Designing a nanobody against ThiS

A phenylalanine on a strand near the end of the target chain sat in the middle of this binding site, with hydrophobic side chains and glutamates nearby. The target was the thiamine biosynthesis protein ThiS from Lederbergia lenta, and the binder was a nanobody. All structures and outcomes here were predicted by a model, and none was measured.

Target sequence: MQIVLNGKMQEIPIEVTRVKELIHFLSLNKDLAIVEQNGRILGRSEWSEMEITDNDHFEIVQFVGGG

Starting nanobody, numbered sequentially along the chain: QVQLQESGGGLVQAGGSLRLSCAASGSTFSFSIGGWYRQAPGKEREFVAGILRGGGTIYADSVKGRFTISRDNAKNTVYLQMNSLKPEDTAVYYCAVAERIPGVIFNLGTGEWDYWGQGTQVTVSS

Modelled complex:
Amino acid sequence: MQIVLNGKMQEIPIEVTRVKELIHFLSLNKDLAIVEQNGRILGRSEWSEMEITDNDHFEIVQFVGGG
Amino acid sequence: QVQLQESGGGLVQAGGSLRLSCAASGSTFSFSIGGWYRQAPGKEREFVAGILRGGGTIYADSVKGRFTISRDNAKNTVYLQMNSLKPEDTAVYYCAVAERIPGVIFNLGTGEWDYWGQGTQVTVSS
């Protein structure tokens, strides 16, 4: 299954079907990540319920550092 | 190529409000992430707030609930609404933008930003 992640095509495993699983697949810290799906900001409580559709557009970023 | 110009700084009494603006000029420029930093005399520049193209935001703990970052994508402009200002907020405020985020990790250190503004002074009197 393919998605567009931060402007680039990204292949993801077929078993990754929810946003929470995508965050885990990307090895991101759920407490530091911001997720937008098709232009909508998702709250962390939504990640387990939101399904991923083929060719979805994600903007996902984890902020780190400060120096 | 790209130039950032901050505006809206000034002198304000504690408890007051200011709204900072940062306009990006460049005929084809579009940025994925915008942010605000501040630097008080004798201190290191510190992160204040950041905003993604779609409106996702992040704030430093010291400003949560008091400051609001926003953006107008049509104008390539980033704003910072600062409410309930404290003397500790006194600093030169800098805007910064990055055109793209490589991968999914963004380091808030100064090396990740493509362009920086010149800064605008905010002074909060007690």
């Amino acid at each position: 299954m393919q998605i567009v992640l931060n402007g680039k095509m990204q292949e993801i495993p077929i078993e990754v079907t929810r946003v929470k699983e995508l965050i885990h697949f990307l090895s991101l810290n759920k407490d530091l990540a911001i997720v937008e799906q098709n232009g909508r900001i998702l709250g962390r409580s939504e990640w387990s319920e939101m399904e991923i559709t083929d060719n979805d557009h994600f903007e996902i970023v984890q902020f780190v550092g400060g120096g | 190529q790209v130039q950032l110009q901050e505006s809206g700084g000034g002198l304000v009494q504690a408890g007051g409000s200011l709204r900072l603006s940062c306009a990006a000029s460049g005929s084809t420029f579009s940025f994925s992430i915008g942010g605000w930093y501040r630097q008080a005399p004798g201190k290191e520049r510190e992160f204040v707030a950041g905003i993604l193209r779609g409106g996702g935001t992040i704030y430093a703990d010291s400003v949560k609930g008091r400051f609001t970052i926003s953006r107008d994508n049509a104008k390539n402009t980033v704003y910072l609404q600062m409410n309930s200002l404290k003397p500790e907020d006194t600093a030169v405020y800098y805007c910064a933008v990055a055109e793209r985020i490589p991968g999914v990790i963004f380091n808030l250190g100064t090396g990740e930003w493509d362009y920086w503004g010149q800064g605008t002074q905010v002074t909060v009197s007690s």

At the start, the binder's I33, I58, F106 and L108 gathered around that phenylalanine, the target's F63. The binder's CDR3 loop paired backbone to backbone with target Q62 and V64, while the CDR2 glycines at 54, 55 and 56 made backbone hydrogen bonds to target E36. Each step altered the running best and was compared with it.

The first step was I to P at position 33, in CDR1, and the binder was predicted to bind with about the same strength. Proline touched the target's F63 as isoleucine had, suggesting that a compact ring could serve here too. The starting design remained the running best.

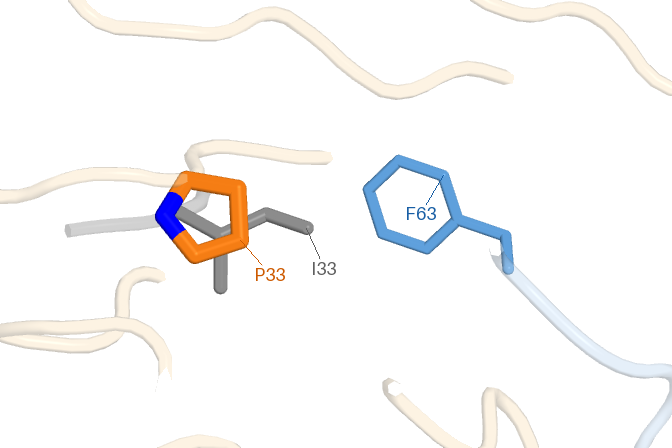
I to P at position 33 beside target F63, with the old side chain gray, the new one orange and target residues blue. Here and below, any dashes link polar atoms that lie close in one sampled model; some don't hold up in repeat predictions, and the text doesn't count them.

What G to Y at position 55 produced was essentially unaltered predicted binding. This CDR2 position gave up its backbone hydrogen bond to target E36, and the new ring only grazed target I41. The lost bond apparently cost little, but the substitution was not kept.

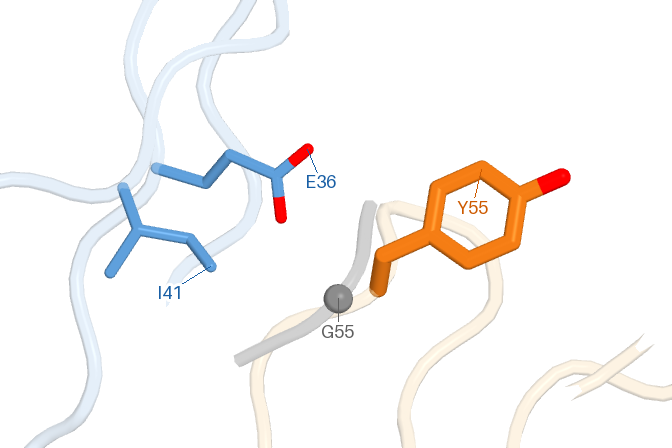
G to Y at position 55, with target E36 and I41.

When introduced next door, G to S at position 56 improved predicted binding. Serine preserved the backbone bond to target E36, added a side-chain hydrogen bond and nestled against the glutamate. A small hydroxyl suits a carboxylate, which probably explains the gain, though the binder's S32 also acquired a hydrogen bond to target E59. This became the running best.

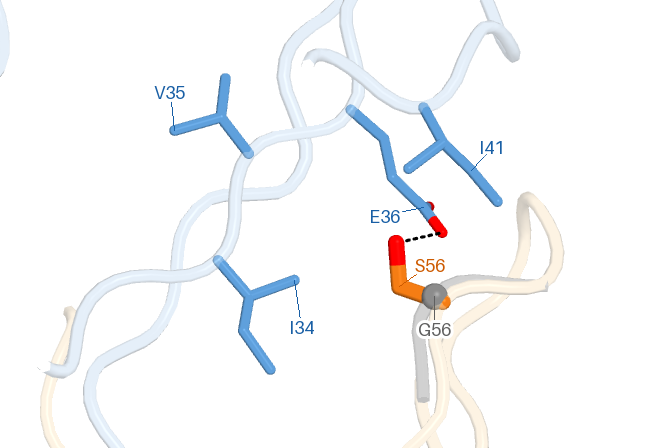
G to S at position 56, with target I34, V35, E36 and I41.

For S to N at position 32, in CDR1, the computed result was much weaker binding. Asparagine still hydrogen-bonded to target E59, while the binder's L108 lost touch with target G66. Those contacts hardly explained so large a drop, and serine stayed.

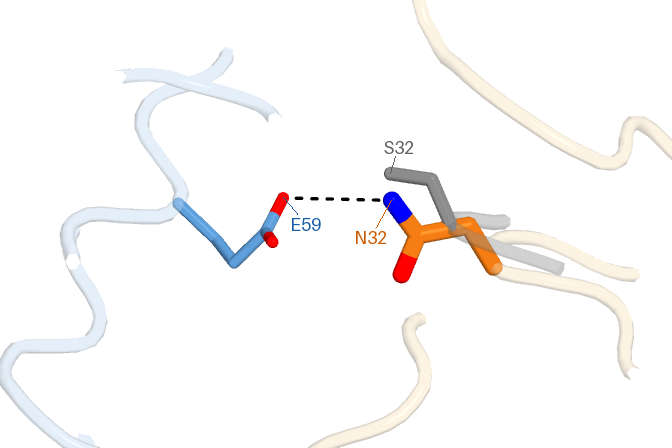
S to N at position 32, with target E59.

Bearing both L to A at position 52 and Y to R at position 59, the binder was predicted to bind far less strongly, and could not be placed reliably on the target. Its L52 had rested on target I34, E36 and V61, whereas its Y59 had only brushed target G67. Shrinking the leucine was the likelier cause, but neither substitution was tested alone. Both were dropped.

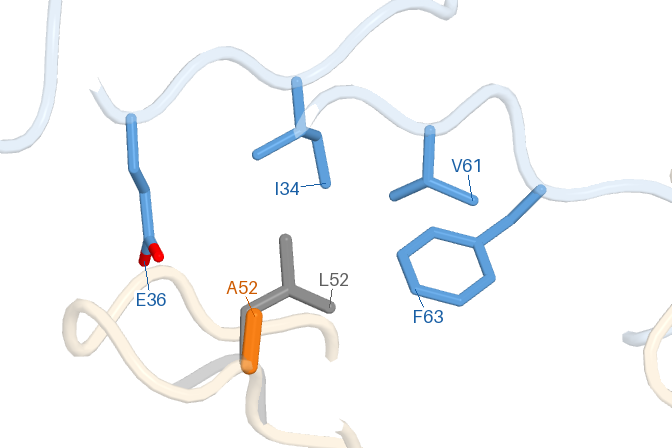
L to A at position 52, with the variant laid onto the earlier pose, beside target I34, E36, V61 and F63.

G to R at position 55 produced weaker predicted binding. Arginine might seem a natural partner for target E36, but it only skimmed that residue and I41, and the backbone bond disappeared. Tyrosine had shed the same bond harmlessly, so the additional loss of the link from binder S32 to target E59 may have mattered more. Glycine stayed.

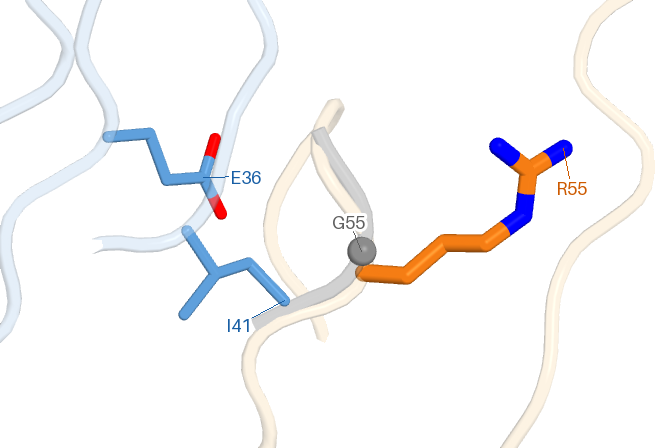
G to R at position 55, with target E36 and I41.

Introducing G to H at position 54 impaired modelled binding. Histidine retained the backbone bond to target E36 and leaned on E36 and G39, but binder S32 again let go of target E59. Extra bulk in this turn may have nudged the neighboring loop, and the substitution was discarded.

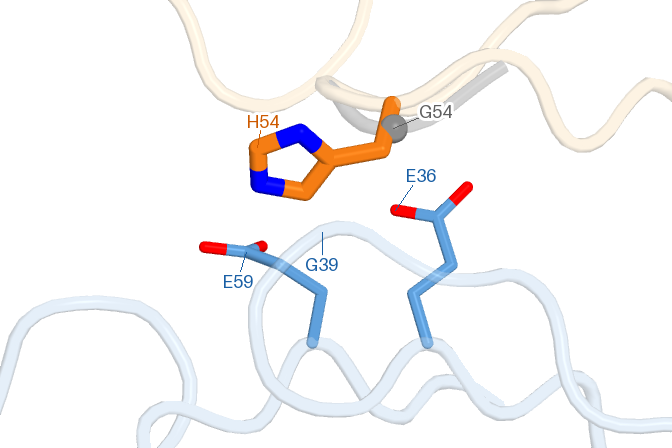
G to H at position 54, with target E36, G39 and E59.

The next step paired F to G at position 106 with G to Y at position 109, and computed binding was much weaker, with no dependable pose. In CDR3, F106 had covered target F63 and paired with the backbone of Q62 and V64, while G109 had bonded to the backbone of target G65. Either the missing ring or the added bulk could have upset this pairing. Neither was kept.

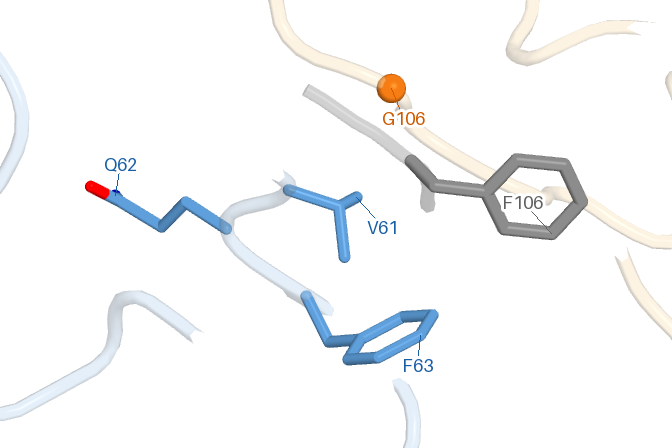
F to G at position 106, with the variant laid onto the earlier pose, beside target V61, Q62 and F63.

With I to L at position 33, the binder was predicted to bind more strongly. Leucine met target F63 just as isoleucine and proline had, so the contacts alone did not explain the gain. Its branch lies farther from the backbone and perhaps fitted the ring better. This became the running best.

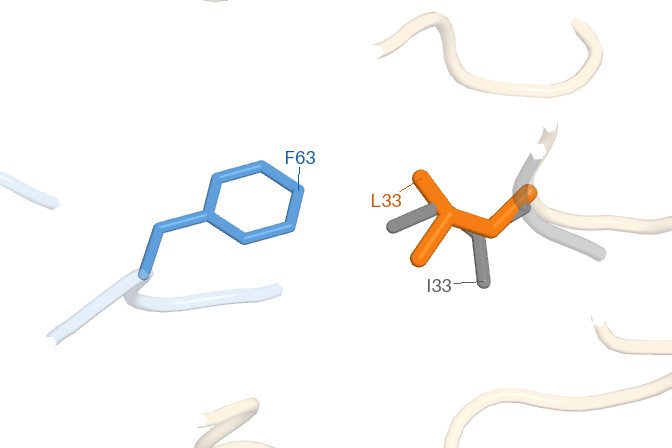
I to L at position 33, with target F63.

Together, I to Y at position 58 and G to E at position 109 produced tighter predicted binding. In CDR2, tyrosine extended the old contact with target F63 to include I34, as a broad ring can on a hydrophobic patch. Glutamate settled against target G65, which glycine by then only grazed. Binder L52 also reached target F63, although binder G103 lost its backbone bond to target N6. The credit could not be divided, and both substitutions entered the running best.

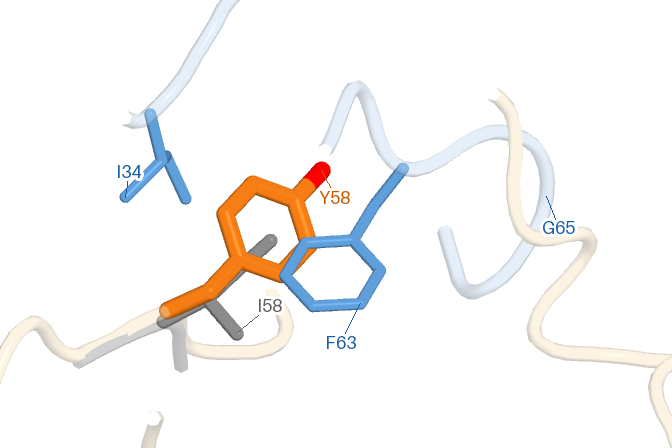
I to Y at position 58, with target I34, F63 and G65.

Combining S to K at position 32 with I to G at position 105 severely impaired predicted binding. Lysine replaced the hydrogen bond to target E59 with a salt bridge, while glycine abandoned isoleucine's hydrophobic contacts with target L28 and V64. That loss was a plausible cause, but position 32 had already responded badly to a larger residue. The pair was dropped.

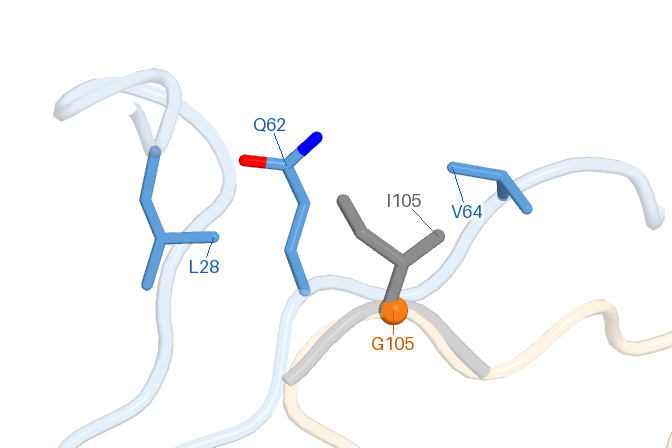
I to G at position 105, with target L28, Q62 and V64.

For F to M at position 106, computed binding was about the same. Methionine preserved both the backbone pairing with target Q62 and V64 and the contact with F63, suggesting that a flexible hydrophobic chain could stand in for the ring. The running best kept phenylalanine.

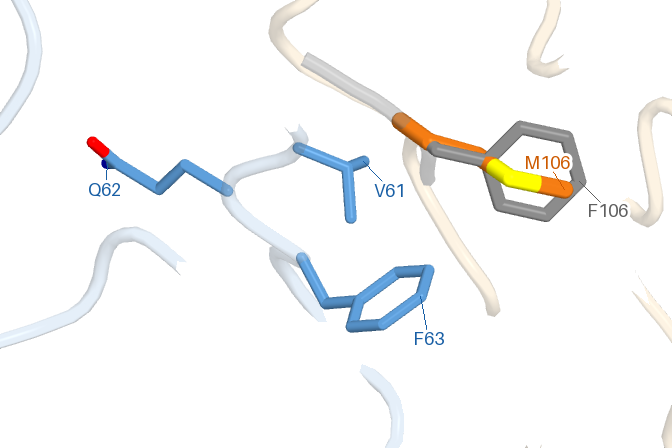
F to M at position 106, with target V61, Q62 and F63.

Bearing S to I at position 56, the binder was expected to bind far less strongly. Isoleucine lay against target I34 and I41, but serine's hydrogen bonds to E36 vanished, as did the neighboring bond from binder G55. Framework residue D61 also parted from target G67. Hydrophobic contact seemed a poor exchange for this polar network, and serine stayed.

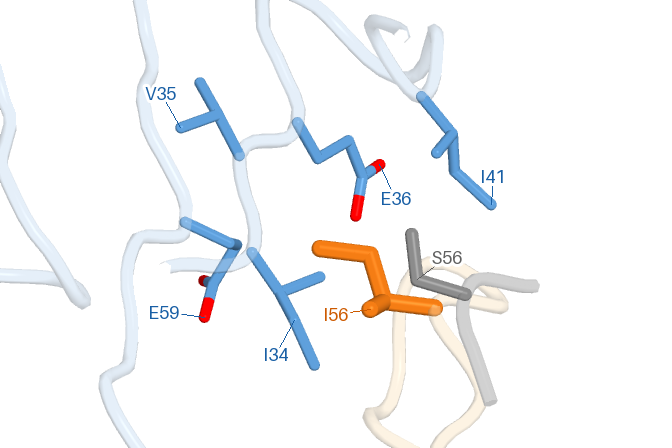
S to I at position 56, with target I34, V35, E36, I41 and E59.

F to I at position 106 produced much weaker predicted binding. Isoleucine kept the backbone pairing and the contact with target F63 and even reached V61, though binder L108 slipped off target G65. Since methionine had been tolerated, branching next to the backbone may have been the problem. It was not kept.

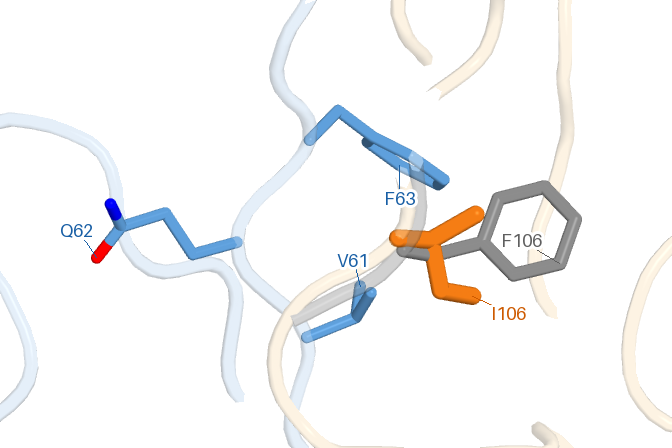
F to I at position 106, with target V61, Q62 and F63.

When introduced into CDR3, G to A at position 103 had no clear effect on predicted binding. Like glycine, alanine made only glancing contact with target N6 and V61, so its methyl group apparently had little to do. The running best was unchanged.

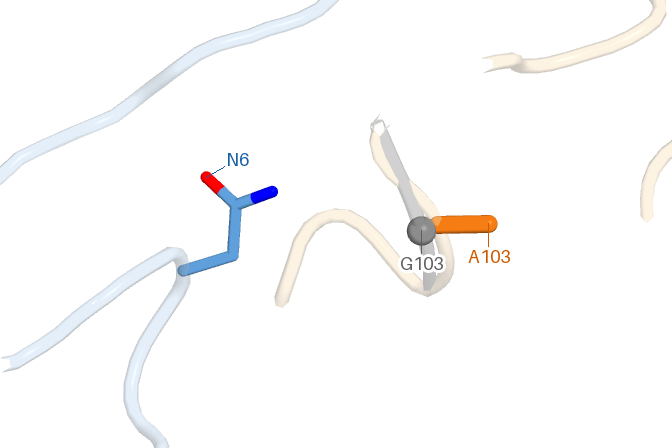
G to A at position 103, with target N6.

For L to Y at position 52 together with L to F at position 108, computed binding was much weaker. Tyrosine traded contact with target E36 for I34, and phenylalanine held on to target F63 but left G65 and G66. Binder R53 and R100 formed salt bridges to target E36 and E59 respectively, while the hydrogen bonds from binder S32, G54 and G55 disappeared. One or both rings probably forced a rearrangement, and both leucines stayed.

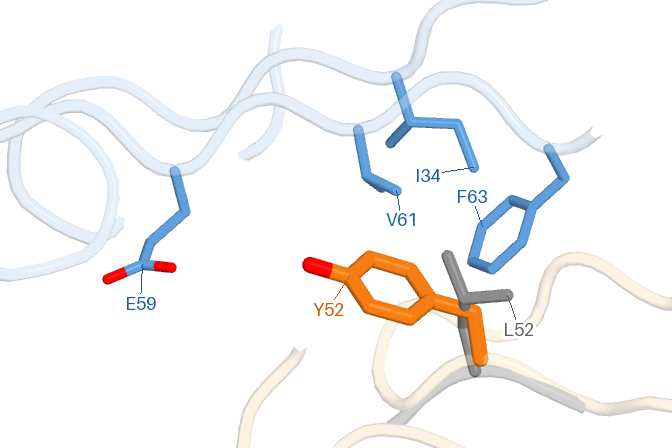
L to Y at position 52, with the old binder laid onto the new pose, beside target I34, E59, V61 and F63.

With S to F at position 56 and I to L at position 101, the binder was predicted to bind far less strongly. Phenylalanine left target E36 for I34 and I41, while leucine kept isoleucine's contacts with target N6 and V61. The resemblance to isoleucine at 56 pointed to the lost serine, without clearing the leucine. Neither was carried forward.

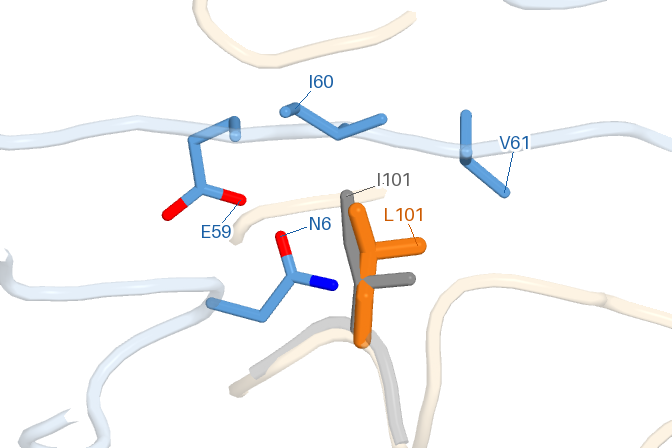
I to L at position 101, with target N6, E59, I60 and V61.

On its own, I to F at position 101 produced much weaker predicted binding. The ring touched the same target residues, N6 and V61, and binder G103 regained its bond to N6. The contacts did not account for the drop, though crowding was possible. Isoleucine stayed.

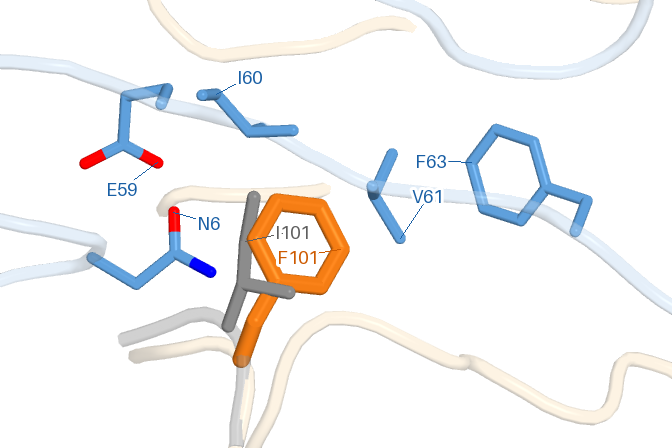
I to F at position 101, with target N6, E59, I60, V61 and F63.

The overall best design carried I to L at position 33, G to S at position 56, I to Y at position 58 and G to E at position 109. It was predicted to bind far more strongly than the start, with a confidently modelled interface.

Its sequence: QVQLQESGGGLVQAGGSLRLSCAASGSTFSFSLGGWYRQAPGKEREFVAGILRGGSTYYADSVKGRFTISRDNAKNTVYLQMNSLKPEDTAVYYCAVAERIPGVIFNLETGEWDYWGQGTQVTVSS

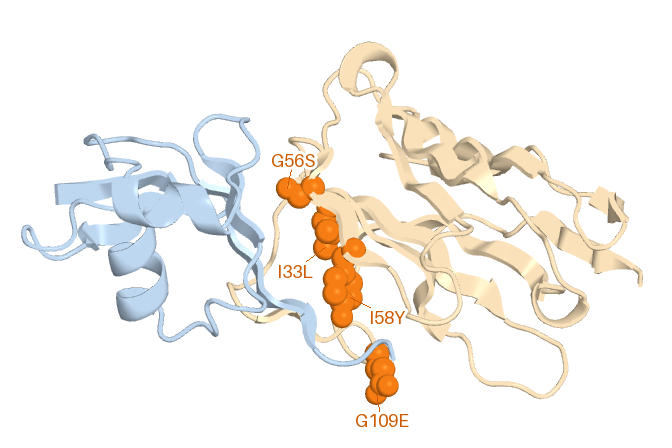
The final complex, with the target pale blue, the binder pale orange and side chains that differ from the start as orange spheres.

The predictions favored a binder that enclosed the target's F63 in well-fitted hydrophobic side chains: leucine at 33, 52 and 108, tyrosine at 58 (tested only alongside glutamate at 109), and phenylalanine or methionine at 106. The CDR3 backbone paired with target Q62 and V64, supported by isoleucines at binder positions 101 and 105. For the target's acidic residues, the predictions favored small hydrogen-bond donors, with serine at 56 facing E36, serine at 32 facing E59, and glycines at 54 and 55.

They argued against hydrophobic residues at 56, histidine at 54, arginine at 55, larger residues at 32, phenylalanine at 101 and isoleucine at 106. Paired changes that shrank the hydrophobic anchors or swapped the leucines at 52 and 108 for rings also fared badly. In these models, a new salt bridge or extra contact was no guarantee of tighter binding.